# Shaping an antibody Fv against the protease Prp

How does a binder grip a surface where acidic side chains and exposed backbone sit beside a few nonpolar groups? Water already satisfies the polar atoms, so burying them has a cost that new interactions must repay. This is the problem posed by our site on the ribosomal processing cysteine protease Prp from Treponema sp. All structures and binding effects here are computed rather than measured.

Target sequence: MTAVTLVKAKDGSVLKCKALGHAGFAESGKDIVCSAVTVLMRTAIQVLSDTSGIEFDTDTSTRGLLTFMVETKKSDPILQERISTIGDFLQKGFESLSEEFPENVTFELKLED

Starting Fv: VH: QVQLQESGPGLVKPSETLSLTCTVSGFSVDDYRLHWVRQAPGKGLEWLGVISPRRLLMYNTPFTSRLTISVDTSKNQFSLKLSSVTAADTAVYYCARRSDAAPDHWGQGTLVTVSS VL: EIVLTQSPDFQSVTPKEKVTITCRASQSVGKGLHWYQQKPDQSPKLLIKHASKLDSGIPSRFSGSGSGTDFTLTINSLEAEDAATYYCQQRLLTPHTFGQGTKLEIK

Predicted complex (target, then binder):
Amino acid sequence: MTAVTLVKAKDGSVLKCKALGHAGFAESGKDIVCSAVTVLMRTAIQVLSDTSGIEFDTDTSTRGLLTFMVETKKSDPILQERISTIGDFLQKGFESLSEEFPENVTFELKLED
Amino acid sequence: QVQLQESGPGLVKPSETLSLTCTVSGFSVDDYRLHWVRQAPGKGLEWLGVISPRRLLMYNTPFTSRLTISVDTSKNQFSLKLSSVTAADTAVYYCARRSDAAPDHWGQGTLVTVSS
Amino acid sequence: EIVLTQSPDFQSVTPKEKVTITCRASQSVGKGLHWYQQKPDQSPKLLIKHASKLDSGIPSRFSGSGSGTDFTLTINSLEAEDAATYYCQQRLLTPHTFGQGTKLEIK
Repeated sequence: MTAVTLVKAKDGSVLKCKALGHAGFAESGKDIVCSAVTVLMRTAIQVLSDTSGIEFDTDTSTRGLLTFMVETKKSDPILQERISTIGDFLQKGFESLSEEFPENVTFELKLED
Repeated sequence: QVQLQESGPGLVKPSETLSLTCTVSGFSVDDYRLHWVRQAPGKGLEWLGVISPRRLLMYNTPFTSRLTISVDTSKNQFSLKLSSVTAADTAVYYCARRSDAAPDHWGQGTLVTVSS
Repeated sequence: EIVLTQSPDFQSVTPKEKVTITCRASQSVGKGLHWYQQKPDQSPKLLIKHASKLDSGIPSRFSGSGSGTDFTLTINSLEAEDAATYYCQQRLLTPHTFGQGTKLEIK
């Protein structure tokens, strides 16, 4: 079971996303559900990394854990829109995975404030 | 002008706690990611950890049980504590600020020797 | 952990030569690869960020290229002051890592 939590600010921008656990769809290394979660997370991280003006941090210190946290200059509406779009993309991706593989993935959306 | 300066004891006994302070000027410790990096004599650079403006902490894996990074806003300082030190912890310790992509402002470094 | 492997470990160089240093990442870092210069007894100095963008105040003889796993730092006309150790660095994933370093010495 992989538990995914996505945290958004009221304006829709991503603050944090955490993926923890093993999906249990197949053997380790052959689990297509774990691979799909990893691709969504890693792709979001690389887009954040390639965008000037976005500060983010990741945590991969524990086996089966991948977390990223995002901070932006709130006065920049272009960055804010980009981070919100990443958040929408992740939300739809994780919603689809949890709907298709409910025994392997749980997804929770949280709003801060 | 942006400045960072490490301070603390240059000699620490094995099994004790290494404690360093980074005093900064030209910016607030509340506004930037703040790093500790070390370099053993004749060796390469080793990242120890980072603290974010929201006080999110990330430590390099071997140090998660021994390392504490903290911030004192009132003194505009941030600190490193490394417990249970051994000779392998002998290094030059750097504090650094990350403004964007990577740490871009560094202190001059302070040598800490772990010896009996 | 993302391992960064530099090549060469050491190079003896002549002023005005073109010098090339490589860095290979064990997994893709996109453009999230940065380069530092460290002279003896000095702190590291950021040269290049995002694979190819010079940091402020860095001479134009330095350039960087690459994406994904393979990156290059180039010094187009070496100056004596460029004798130093060079490190690549990534902070895309924790732990943040440095390459093992490339030492350039003047012949």

Numbering is sequential along each chain and follows no antibody scheme. Binder residues are marked heavy or light; all others belong to the target.

The site centres on a target strand, Glu55 to Asp59, with Met69 and Glu71 on another strand and Ile45, Gln46 and Ser49 on a helix. Each round alters the incumbent, the best design so far, and changes carry forward only if they improve on it.

## Round 1: heavy R98H / light L93P

In the prediction, this pair seems to hurt binding badly. Heavy Arg98, in CDR-H3, forms salt bridges with Glu55 and Asp57 and a hydrogen bond to the Phe56 backbone. Light Leu93, in CDR-L3, rests against Arg42, Ile45 and Thr58. The variant cannot be placed reliably. Histidine's shorter reach and weaker charge could be responsible, as could proline's rigid backbone.

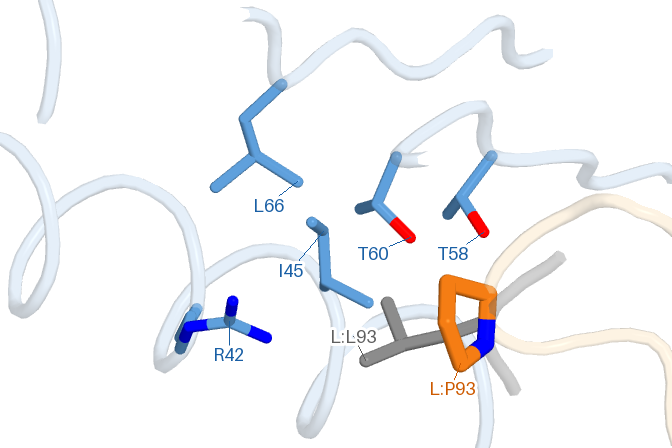
Light L93P near target Arg42, Ile45 and Thr58, with the old side chain gray, the new one orange and target residues blue. These views use one predicted model apiece and draw its polar contacts as dashes; only those that persist from model to model count as bonds in the text.

## Round 2: heavy R33E/P53M / light L93N

The predicted outcome is a large loss of affinity. Heavy Arg33, in CDR-H1, pairs with Glu55, Asp57 and Glu71, while heavy Pro53, in CDR-H2, only grazes Glu71. No dependable complex emerges. Repulsion between the new glutamate and those acids is plausible, although the changes are not separated.

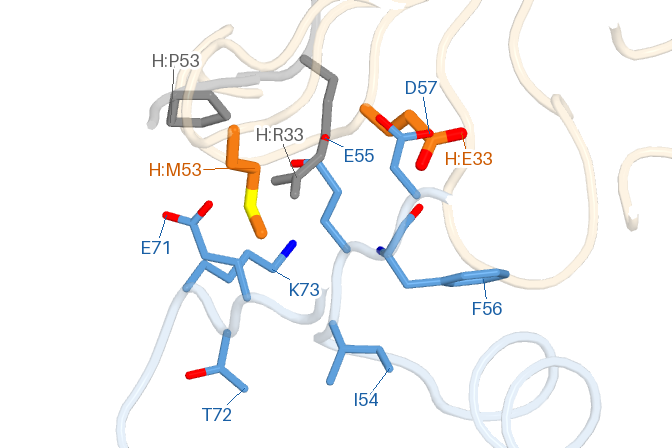
Heavy R33E/P53M near target Glu55, Asp57 and Glu71.

## Round 3: light R91M

As a variant of the incumbent, light R91M is predicted to be a much weaker binder. Light Arg91, in CDR-L3, lies against Phe56 and hydrogen-bonds to its backbone. Methionine keeps no stable contact, and heavy Arg98 also loses its bridge to Glu55. This lone change suggests that a long side chain is insufficient here without arginine's polar tip.

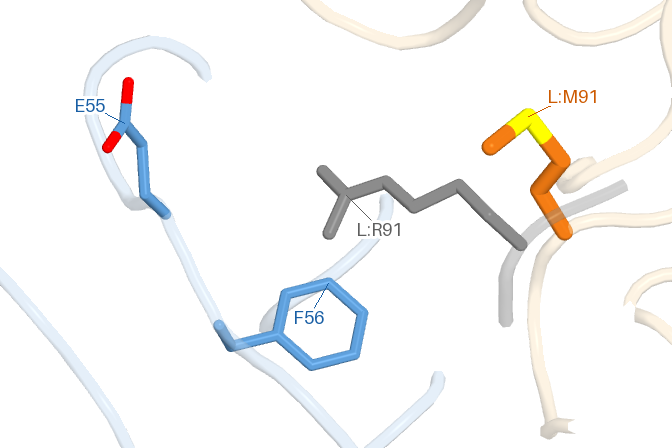
Light R91M beside target Glu55 and Phe56.

## Round 4: heavy R33A / light G32V/T94L

These changes seem to damage modelled binding severely. Alanine cannot make the salt bridges of heavy Arg33, and valine adds bulk where light Gly32 skims Ser49 and Asp50. Leucine removes the hydroxyl of light Thr94, a CDR-L3 residue hydrogen-bonded to Thr58 and Thr60. The resulting pose is too uncertain to assign blame.

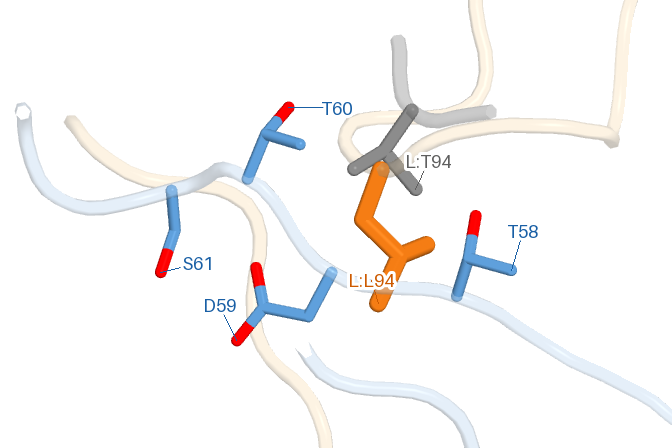
Light T94L beside target Thr58, Asp59 and Thr60.

## Round 5: heavy V50W/P53L

A steep fall in affinity is predicted. In CDR-H2, heavy Val50 and heavy Pro53 make only glancing contact with Asp57 and Glu71, respectively. Enlarging both leaves no trustworthy pose, perhaps because a sparse contact need not mean room for a tryptophan.

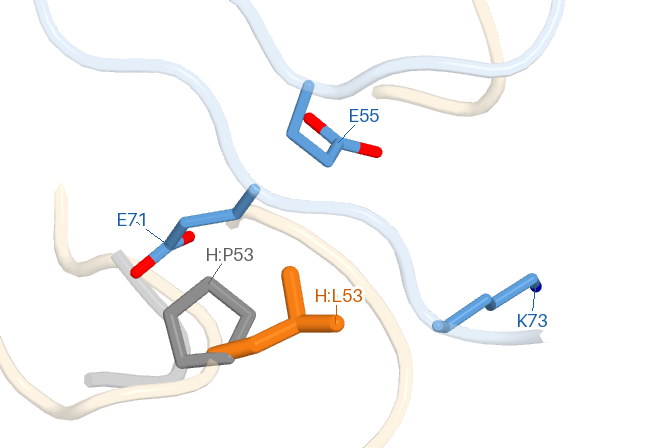
Heavy P53L near target Glu55, Glu71 and Lys73.

## Round 6: light G30R/R91N

This variant is computed to bind far more weakly. Light Gly30, in CDR-L1, hardly reaches Gln46, whereas arginine there bridges to Asp50. Light Asn91, however, gives up the Phe56 contacts, and CDR-L1 loses hydrogen bonds to Arg42 and Gln46. Given round 3, removing light Arg91 probably outweighs the new salt bridge.

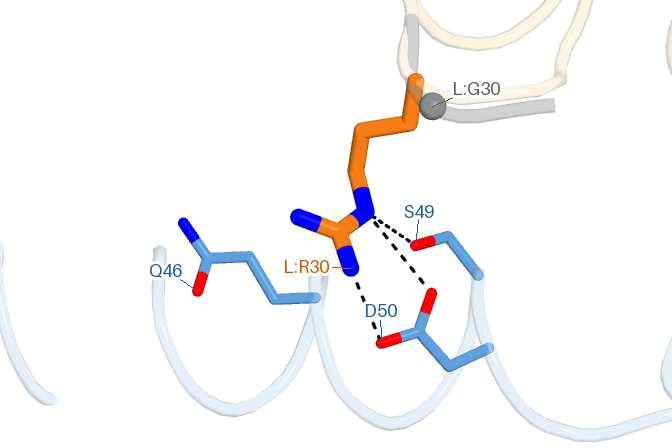
Light G30R near target Gln46, Ser49 and Asp50, with the old binder laid onto the new pose.

## Round 7: light T94L

On its own, this change appears to hurt predicted binding greatly. Light Thr94 uses both backbone and side chain to hydrogen-bond with Thr58 and Thr60, and with leucine the Fv finds no reliable placement. The starting interface apparently depends on that polar network.

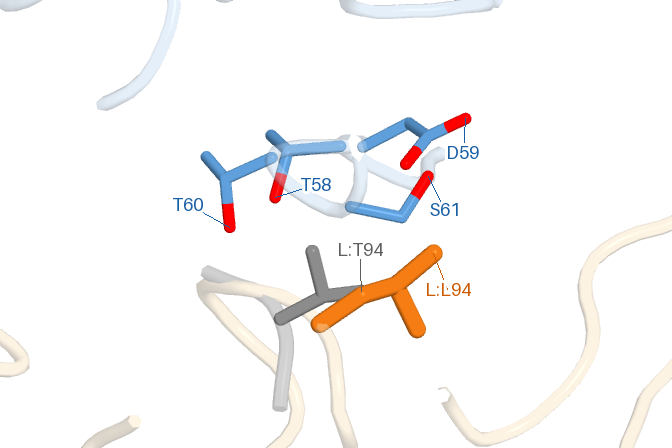
Light T94L with target Thr58 through Ser61.

## Round 8: heavy R98Y / light L93G

The calculation gives a large loss of affinity, so the starting design remains the incumbent. Tyrosine lacks the charge that heavy Arg98 offers Glu55 and Asp57, and glycine removes the side chain that light Leu93 sets against Ile45 and its neighbours. Either could matter, and there is no credible new pose to inspect.

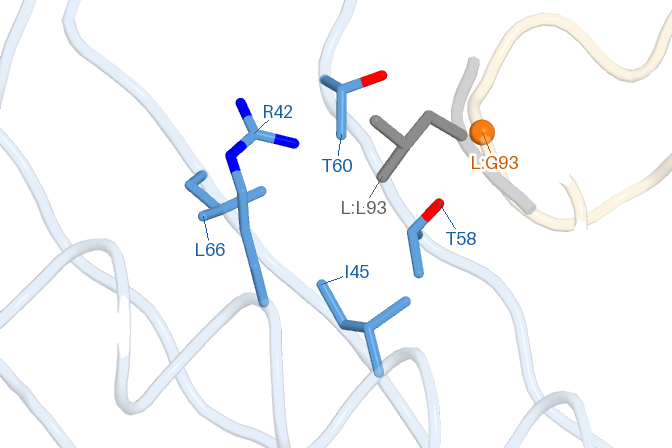
Light L93G near target Arg42, Ile45 and Thr58.

## Round 9: heavy R33Q/P53M/A101Q

This variant is predicted to be a stronger binder and becomes the incumbent. Heavy Gln33 stays against Glu55 and replaces salt bridges with hydrogen bonds to Asp57 and Glu71. Heavy Met53 reaches further than proline, lying along Glu55, Glu71 and Lys73. Its backbone also bonds to Glu71, plausibly through the NH that proline lacks.

In CDR-H3, heavy Ala101 has no stable contact, but heavy Gln101 bonds to the Ser49 and Thr51 backbones and, through its own backbone, to Glu55. Heavy Ser52 and heavy Arg54 gain bonds to Glu71, while some light-chain bonds go, including that from light Arg91 to Phe56. A broader hydrogen-bond network may explain the gain, which belongs to the changes jointly.

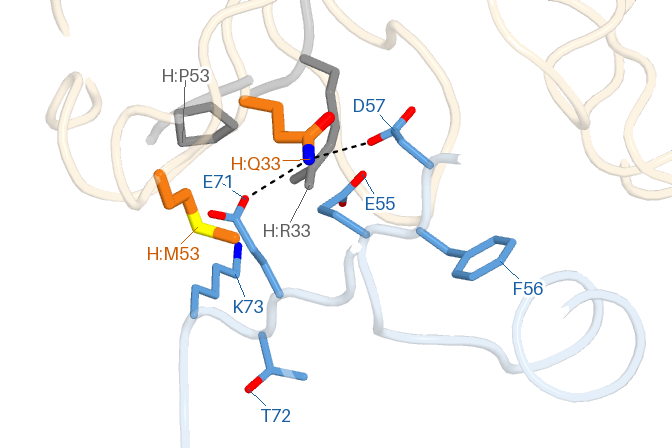
Heavy R33Q/P53M among target Glu55, Asp57, Glu71 and Lys73.

## Round 10: light G30L/L93N

This pair seems to help modelled binding and is carried forward. Light Leu30 settles against Gln46, where glycine has no lasting contact. Light Asn93 exchanges leucine's packing on Thr58 for hydrogen bonds to Thr58, Thr60 and the Asp59 and Thr60 backbones. Nearby, light Leu92 gains contact with Phe56 and backbone pairing with Thr58. An amide plausibly suits these threonines, though neither change is tested alone.

Notice that heavy P53M and light L93N both appear in round 2, which strengthens the suspicion against heavy R33E.

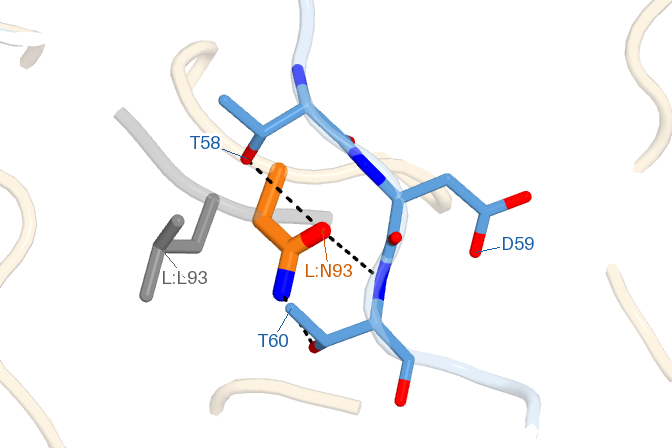
Light L93N beside target Thr58, Asp59 and Thr60.

## Round 11: heavy Q33R / light L30F/N93L

The predicted outcome is a loss of affinity. Heavy Arg33 recovers salt bridges to Asp57 and Glu71, and light Phe30 touches Gln46 as leucine does. Light Leu93 rests on Thr58 and Thr60 without asparagine's hydrogen bonds. The restored charge pairs apparently do not compensate for what the combination gives up.

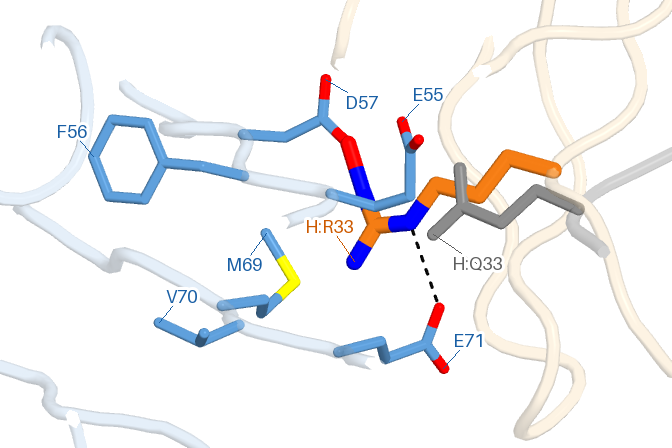
Heavy Q33R near target Glu55, Asp57 and Glu71.

## Round 12: heavy S52N/D100T

Against the incumbent, this is expected to be a much weaker binder. Heavy Asn52 preserves serine's bond to Glu71. Heavy Thr100 keeps a backbone bond to Glu55 but drops aspartate's bond to the Gly53 backbone. Light Arg91 also loses a bond to Ser49, and light Leu92 leaves Phe56, suggesting that the disturbance spreads across the interface.

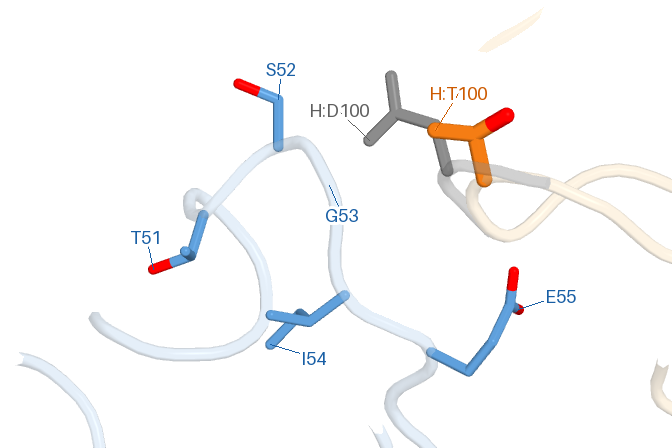
Heavy D100T near target Ser52, Gly53 and Glu55.

## Round 13: heavy R98Q/S99E / light T94S

Computed binding seems to suffer. Heavy Gln98 offers only a hydrogen bond to Glu55 in place of arginine's salt bridges. Heavy Glu99, replacing a scarcely engaged serine, pairs with Lys73. Light Ser94 retains backbone pairing with Thr58 but loses contact with Asp57. The new charge pair probably fails to repay these losses.

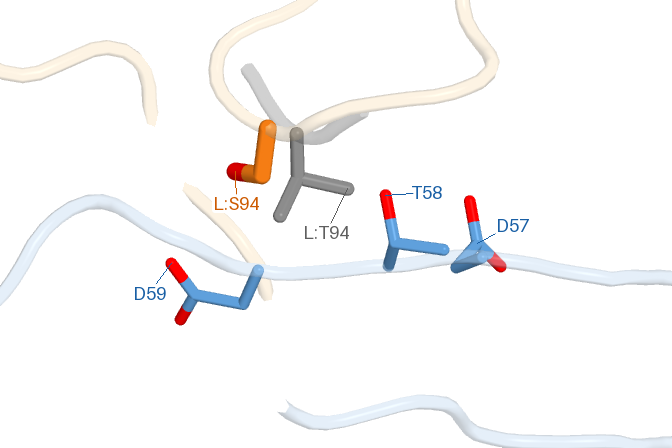
Light T94S beside target Asp57, Thr58 and Asp59.

## Round 14: heavy L56F/S99G

Predicted affinity drops sharply. In CDR-H2, heavy Phe56 reaches Met69, which the incumbent's leucine does not steadily touch. Heavy Gly99, like serine, only brushes Glu55. Meanwhile, links break between heavy Gln33 and Glu71, heavy Arg98 and Asp57, and heavy Asp100 and Glu55. Added bulk or a looser CDR-H3 may unsettle the polar network.

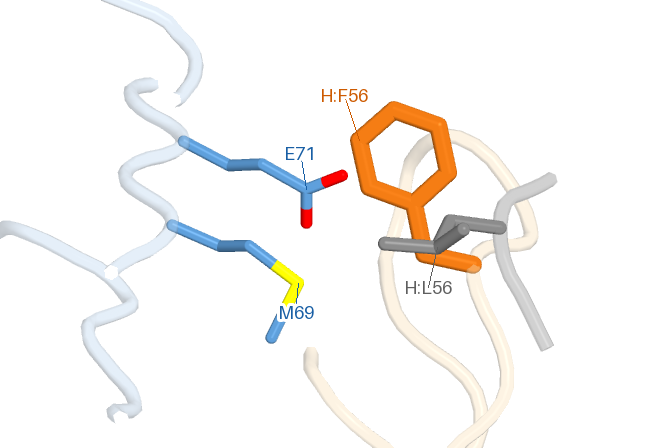
Heavy L56F near target Met69 and Glu71.

## Round 15: heavy L56G / light L30K

This variant is modelled as a far weaker binder. Heavy Gly56 scarcely meets Met69, and light Lys30 largely gives up leucine's contact with Gln46. Light Arg91 loses a bond to Ser49, and light Leu92 parts from Phe56. Poorer seating against the helix is one possible cause, and a more flexible CDR-H2 another.

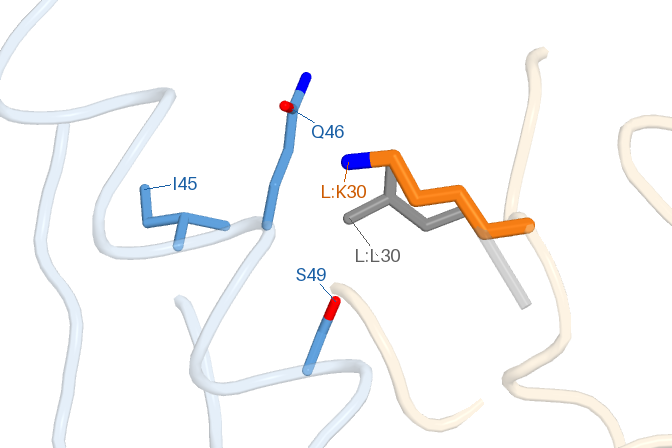
Light L30K near target Ile45, Gln46 and Ser49.

## Round 16: light T94L

In the prediction, this change seems to help binding, and it joins the incumbent. Light Leu94 keeps threonine's contact with Asp57 and backbone pairing with Thr58, while losing the side-chain hydrogen bond. These contacts do not explain the gain.

Compare round 7, where the same change is predicted to be very costly. Light Asn93 now bonds to Thr58 and Thr60, which may make the neighbouring hydroxyl dispensable.

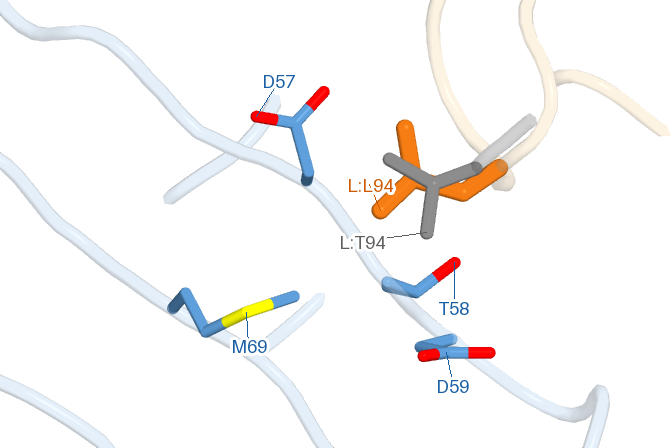
Light T94L near target Asp57, Thr58 and Met69.

## Round 17: heavy Y32W/M53N/R98K

The predicted outcome is a large loss of affinity. In CDR-H1, heavy Trp32 still touches Lys73 but lacks tyrosine's hydrogen bond. Heavy Asn53 keeps the Glu71 contacts and adds a bond to the Thr72 backbone. Heavy Lys98 bridges only to Asp57, abandoning Glu55 and Phe56. Charge alone may not replace arginine's broad guanidinium group, though the other changes could contribute.

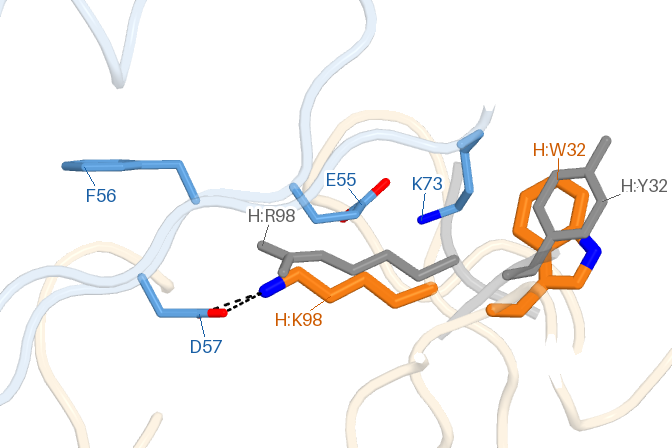
Heavy Y32W/R98K near target Glu55, Phe56, Asp57 and Lys73.

## The resulting design

The best design is that of round 16, carrying heavy R33Q/P53M/A101Q and light G30L/L93N/T94L. It is predicted to bind far better than the start, with a confidently modelled interface.

Final Fv: VH: QVQLQESGPGLVKPSETLSLTCTVSGFSVDDYQLHWVRQAPGKGLEWLGVISMRRLLMYNTPFTSRLTISVDTSKNQFSLKLSSVTAADTAVYYCARRSDQAPDHWGQGTLVTVSS VL: EIVLTQSPDFQSVTPKEKVTITCRASQSVLKGLHWYQQKPDQSPKLLIKHASKLDSGIPSRFSGSGSGTDFTLTINSLEAEDAATYYCQQRLNLPHTFGQGTKLEIK

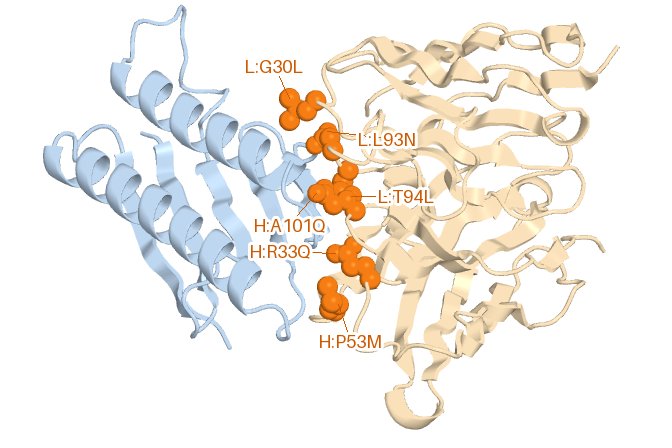
The whole final complex, with the target pale blue, the binder pale orange and side chains that differ from the start as orange spheres.

## What this target wants from a binder

The predictions favor arginine at heavy 98, spanning Glu55, Asp57 and the Phe56 backbone. Every replacement fares worse, though always alongside other changes. They also favor arginine at light 91, which ends up bonded to Ser49.

Around these, the preferred combination supplies hydrogen bonds: heavy Gln33, heavy Ser52 and the backbone of heavy Met53 to Glu71, heavy Tyr32 to Lys73, heavy Asp100 and heavy Gln101 to target backbone, and light Asn93 to Thr58 and Thr60. Leucines at light 30, 92 and 94 cover Gln46, Phe56 and Asp57, and the latter two pair with the Thr58 backbone.

The predictions argue against an acid at heavy 33, against enlarging heavy 50 and 53 together, and against gaining an isolated contact at the expense of the polar network. Context matters too: leucine at light 94 is favored only in the remodelled interface that includes light Asn93.